The target was a DUF1579 domain-containing protein.

Target sequence: MLMTLTLIAALQTAPVAPPAPIDCSDPDHRAFDFWLGDWDVRQTGSEAVVAHSVISSTAGGCAIEEDYRQTVGPGGAPLTYHGVSFSVFDARRGEVWRQFYIDSGGGVTVFEGGVGDGAMVLVASGQPGAMQRMTVAAQADGSVRQQGESSTDGGATWTPGYDFTYRRR

Starting nanobody (VHH), numbered sequentially along the chain: QVQLQESGGGLVQAGGSLRLSCAASGFTFSKYRMGWYRQAPGKEREFVAWITDSGDIEYADSVKGRFTISRDNAKNTVYLQMNSLKPEDTAVYYCARIEFIRYMLKFYWGQGTQVTVSS

All structures and binding changes were predicted computationally, and none was confirmed by measurement.

## Variant 1: E58W

Owing to E58W, the complex was predicted to weaken greatly. Binder E58, in CDR2, had rested against target P78. The tryptophan variant could not be placed reliably, leaving the cause unclear, and the starting design remained the incumbent.

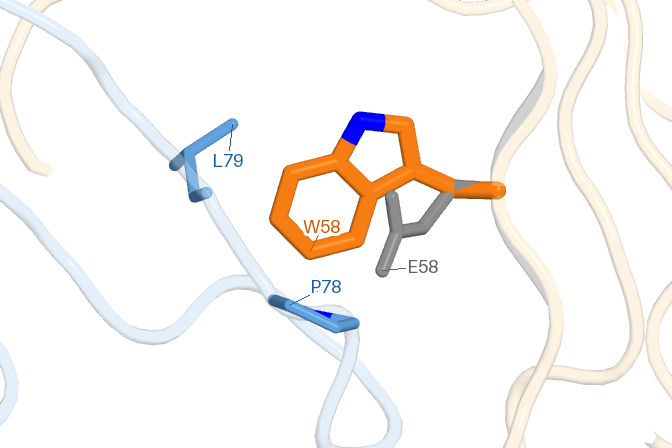
E58W overlaid on the earlier pose near target P78 and L79, with the old side chain gray, the new one orange and target residues blue. In every panel, a dashed line is a polar contact in that particular model; a bond that most other predictions lack is treated as absent in the text.

## Variant 2: I101Q+R102A

Compared with the incumbent, I101Q+R102A was predicted to bind much tighter. In CDR3, A102 gave up arginine's packing and hydrogen bond with target Q132, kept target F111, and added target Y101 and T109. Binder Q101 packed against Q132, which isoleucine had only grazed. A compact residue at 102 may suit this partly aromatic patch, although the comparison isolated neither substitution. Both were carried forward.

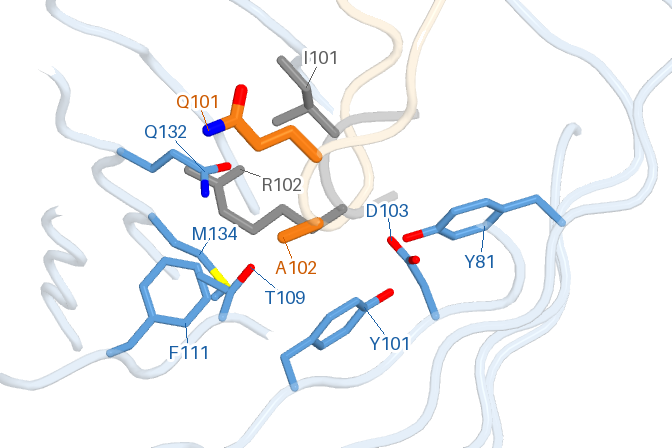
I101Q+R102A with target Y101, T109, F111 and Q132.

## Variant 3: W50Y

In the predictions, W50Y looked like a large step backward. Binder W50, in CDR2, had packed against target A77 and L79, whereas tyrosine only skimmed P78, L79 and T80. Framework Y37 and F47 also lost their hydrogen bonds to the backbone of target P74 and G75, suggesting that the larger ring helped seat this stretch. W50 was kept.

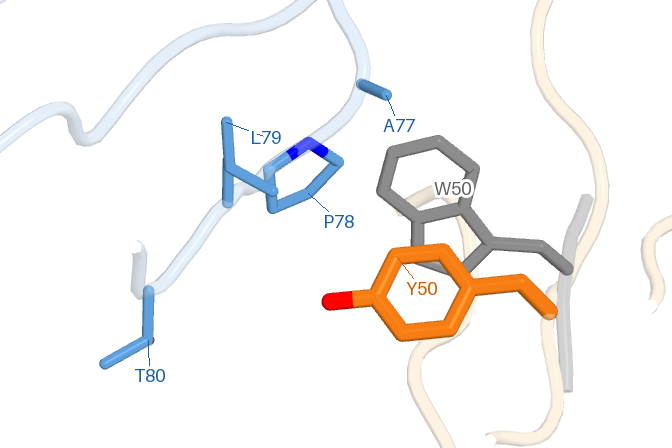
W50Y beside target A77, P78, L79 and T80.

## Variant 4: F107W

Against the incumbent, F107W lost heavily on predicted affinity. Binder F107, in CDR3, had lain against target P74, but tryptophan found no stable partner, and the framework hydrogen bonds to P74 and G75 disappeared. The indole was probably too bulky here, and the variant was dropped.

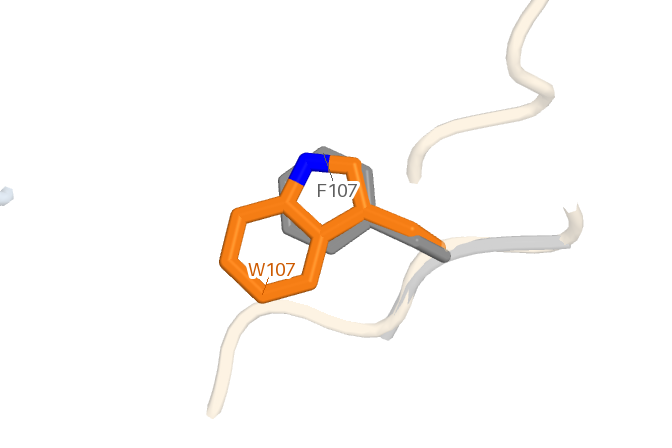
F107W with the old binder overlaid on the new pose and no target residue near enough to draw.

## Variant 5: Y103D+F107L

Bearing Y103D+F107L, the binder was predicted to bind far less strongly. Binder Y103, in CDR3, had hydrogen-bonded to target E66, Q146 and Y81 and packed among Y68, Y101, M134 and Y162. Aspartate retained only target Y101 and Y162, while binder L107 still met P74. A short, negative side chain near acidic E66 was a plausible liability, but the two effects were not separated. The pair was discarded.

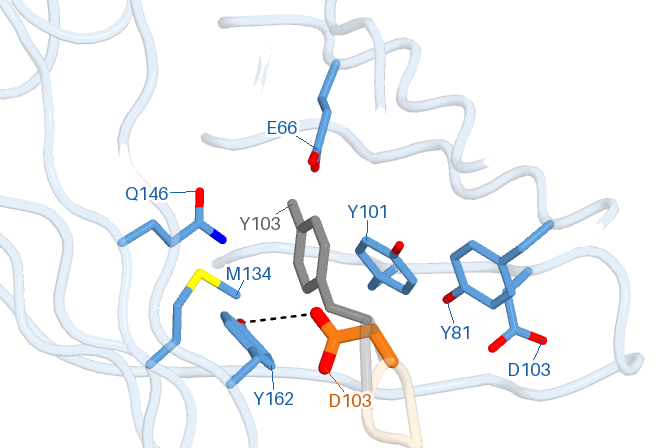
Y103D with target E66, Y81, Y101, Q146 and Y162.

## Variant 6: M104G

Owing to M104G, the modelled complex strengthened. This CDR3 methionine had contacted target G148, E149, G161 and Y162, whereas glycine merely brushed Q70 and Y81. Some neighbouring packing was also lost, but the binder backbone gained hydrogen bonds from Q101 to target Y81 and from Y103 to target Y101. Glycine's flexibility may have let the loop settle into this arrangement. The variant became the incumbent.

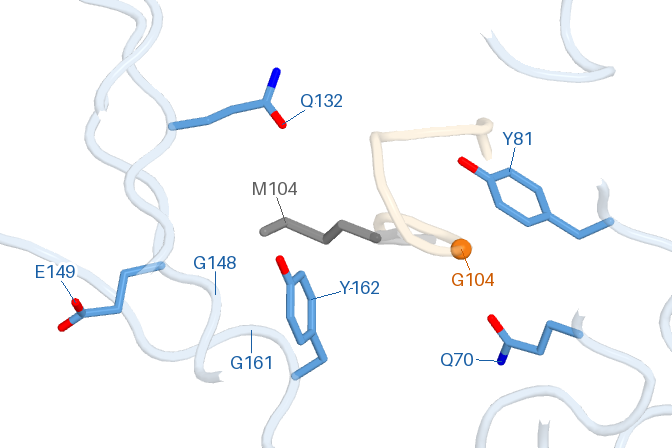
M104G with target Q70, Y81, G148, E149, G161 and Y162.

## Variant 7: G104I

Relative to the incumbent, G104I was expected to bind much more weakly. Isoleucine restored packing with target G161 and Y162, but both newly acquired backbone hydrogen bonds vanished. Its β-branched side chain probably restricted the loop, and glycine was retained.

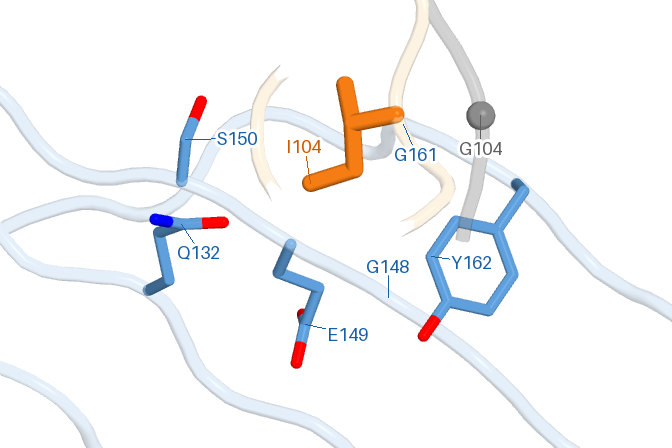
G104I near target G161 and Y162, with the old binder overlaid on the new pose.

## Variant 8: Y103L

Y103L appeared to be a major setback for computed binding. Leucine still touched target Y68, Y101 and Y162, but lost M134 and the hydrogen bonds to E66, Q146 and Y101. Hydrophobicity alone seemed insufficient without tyrosine's reach and polar tip. The incumbent stood.

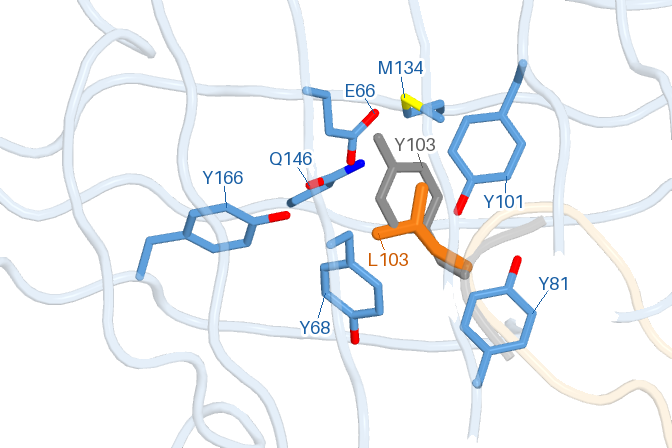
Y103L among target E66, Y68, Y101, M134 and Q146.

## Variant 9: Y103L+K106I

Against the incumbent, Y103L+K106I lost by a wide margin on predicted affinity. Leucine again forfeited the bonds to target E66 and Q146. Binder K106, in CDR3, had lightly touched target S150, and isoleucine made no lasting contact. K106I did not rescue Y103L, and neither was adopted.

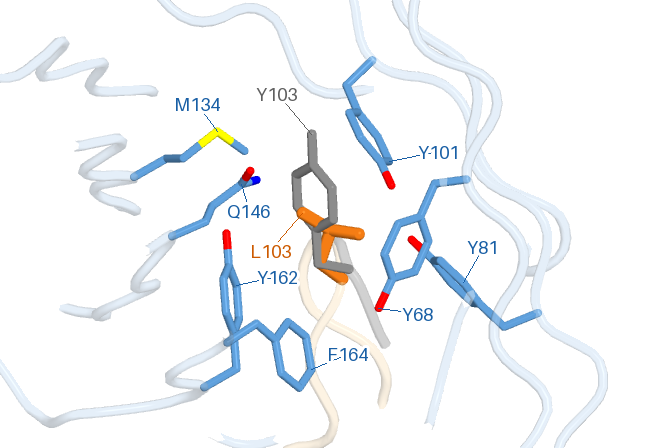
Y103L in the double variant, with target Y68, Y81, Y101 and Y162.

## Variant 10: Y103F

Bearing Y103F, the binder was predicted to bind less strongly. Phenylalanine preserved the ring packing and backbone hydrogen bonds and added target W35, but could not hydrogen-bond to E66 or Q146. The penalty was smaller than with leucine, suggesting that both ring and hydroxyl contributed. Tyrosine stayed.

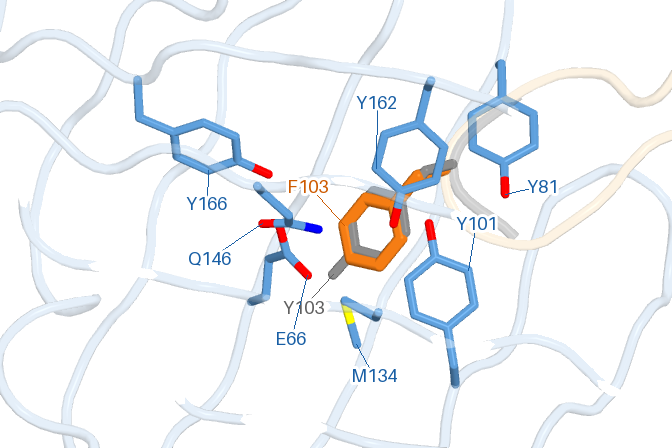
Y103F with target E66, Y101, M134, Q146 and Y162.

## Variant 11: G104Y

Owing to G104Y, the modelled complex weakened. Like isoleucine, tyrosine reached target G161 and Y162 while the backbone bonds from binder Q101 to target Y81 and binder Y103 to target Y101 were lost. It cost less than isoleucine, so size alone seemed not to set the penalty. Glycine remained.

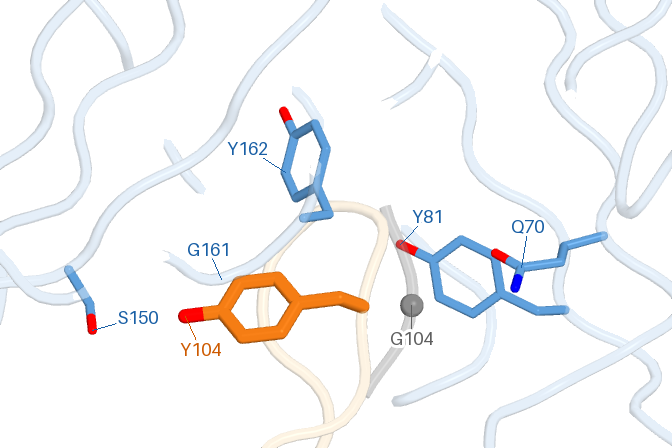
G104Y near target Q70, Y81, G161 and Y162.

## Variant 12: F107L

Compared with the incumbent, F107L was predicted to bind tighter. Leucine kept the contact with target P74, while binder Y37 and L105 gained packing against that proline and F47 against target G75. The smaller side chain may have let its neighbours close in. F107L was carried forward, and its benefit implicated Y103D in the loss in variant 5, although the backgrounds differed.

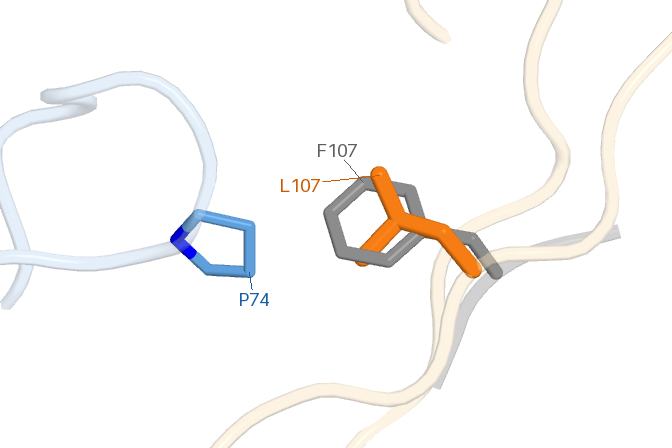
F107L beside target P74.

## Variant 13: Y103E

In the predictions, Y103E looked like a large step backward. Tyrosine had hydrogen-bonded to target E66 amid aromatic residues, whereas the glutamate variant yielded no dependable binding geometry. Charge repulsion and loss of the ring were possible causes, but no contacts could confirm them. The variant was rejected.

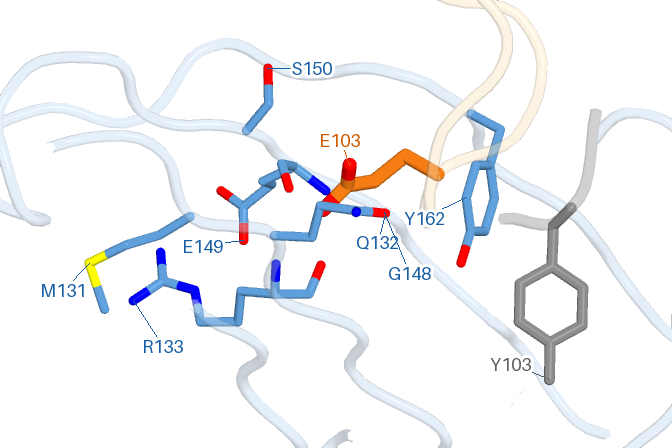
Y103E overlaid on the earlier pose, with target Q132, R133, E149 and Y162.

## Variant 14: A102P

Against the incumbent, A102P roughly tied on predicted affinity. Proline kept alanine's contacts with target Y101 and F111 and added T109, while binder Q101 lost its packing against target Q132. The loop apparently tolerated the rigid ring without benefiting, so alanine was kept.

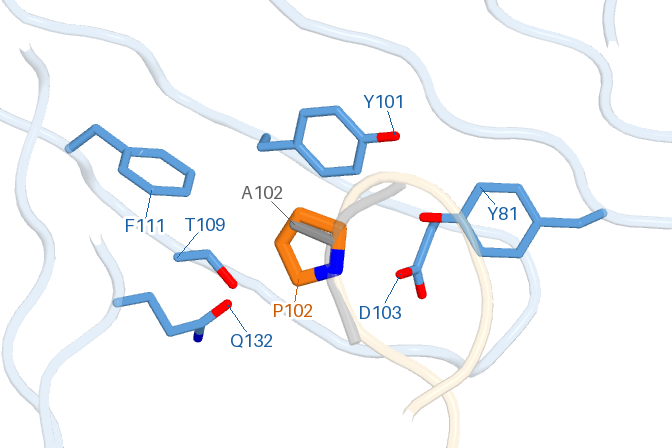
A102P with target Y101, T109, F111 and Q132.

## Variant 15: Q101I

Bearing Q101I, the binder was predicted to bind with essentially unchanged strength. Packing against target Q132 lapsed, but the backbone hydrogen bond to target Y81 persisted. This neutral reversion suggested that R102A had supplied most of the gain in variant 2, though the loop had since changed. Glutamine was retained.

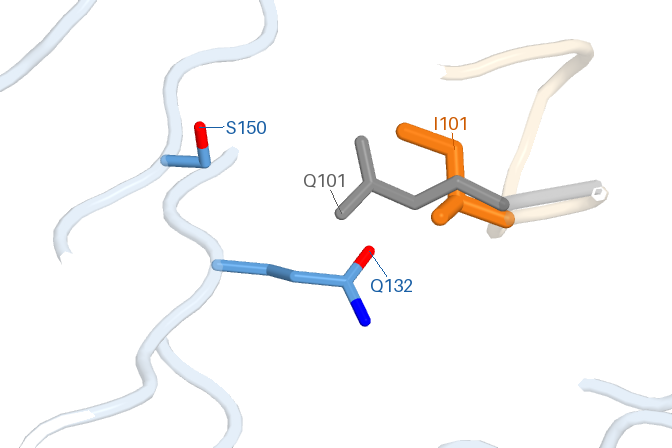
Q101I near target Q132 and S150.

## Variant 16: Q101I+A102T

With Q101I+A102T, the modelled complex stayed about as strong as before. Binder I101 maintained the contacts with target Y81 and Q132. Threonine kept alanine's partners, added target T109 and hydrogen-bonded to Q132. These extra contacts brought no evident advantage, and the incumbent was unchanged.

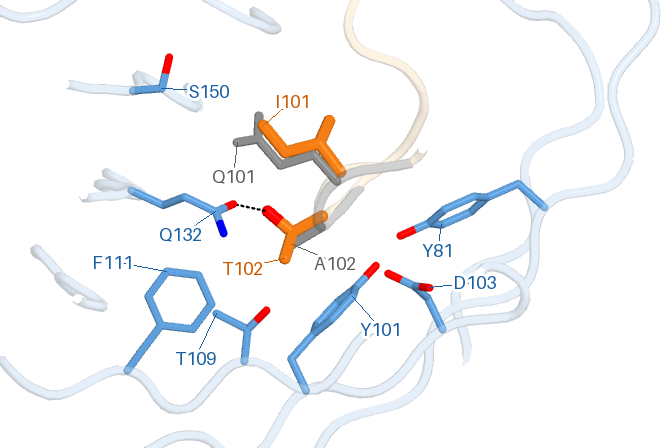
Q101I+A102T with target Y81, Y101, T109, F111 and Q132.

## Final design and target preferences

The best design was variant 12, which carried I101Q+R102A+M104G+F107L and was predicted to bind far more strongly than the start.

Final sequence: QVQLQESGGGLVQAGGSLRLSCAASGFTFSKYRMGWYRQAPGKEREFVAWITDSGDIEYADSVKGRFTISRDNAKNTVYLQMNSLKPEDTAVYYCARIEFQAYGLKLYWGQGTQVTVSS

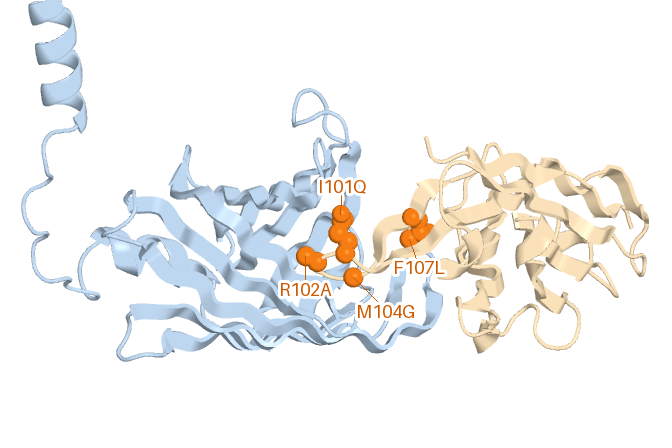
The final complex, with the target pale blue, the binder pale orange and side chains differing from the start as orange spheres.

The predictions favored an interface centred on binder Y103, its ring among target Y68, Y101, M134 and Y162 and its hydroxyl bonded to E66. Beside it, they favored glycine at 104 and a compact residue at 102, where alanine, proline and threonine all served. Position 101 bonded through its backbone and accepted glutamine or isoleucine. Along target P74 to L79, the preferred binder combined leucine at 107 and tryptophan at 50 with contacts from Y37, F47, E58 and L105.

The predictions disfavored acidic, aliphatic or hydroxyl-free replacements at binder position 103, bulky side chains at 104, tyrosine at 50, tryptophan at 58 or 107, and probably arginine at 102.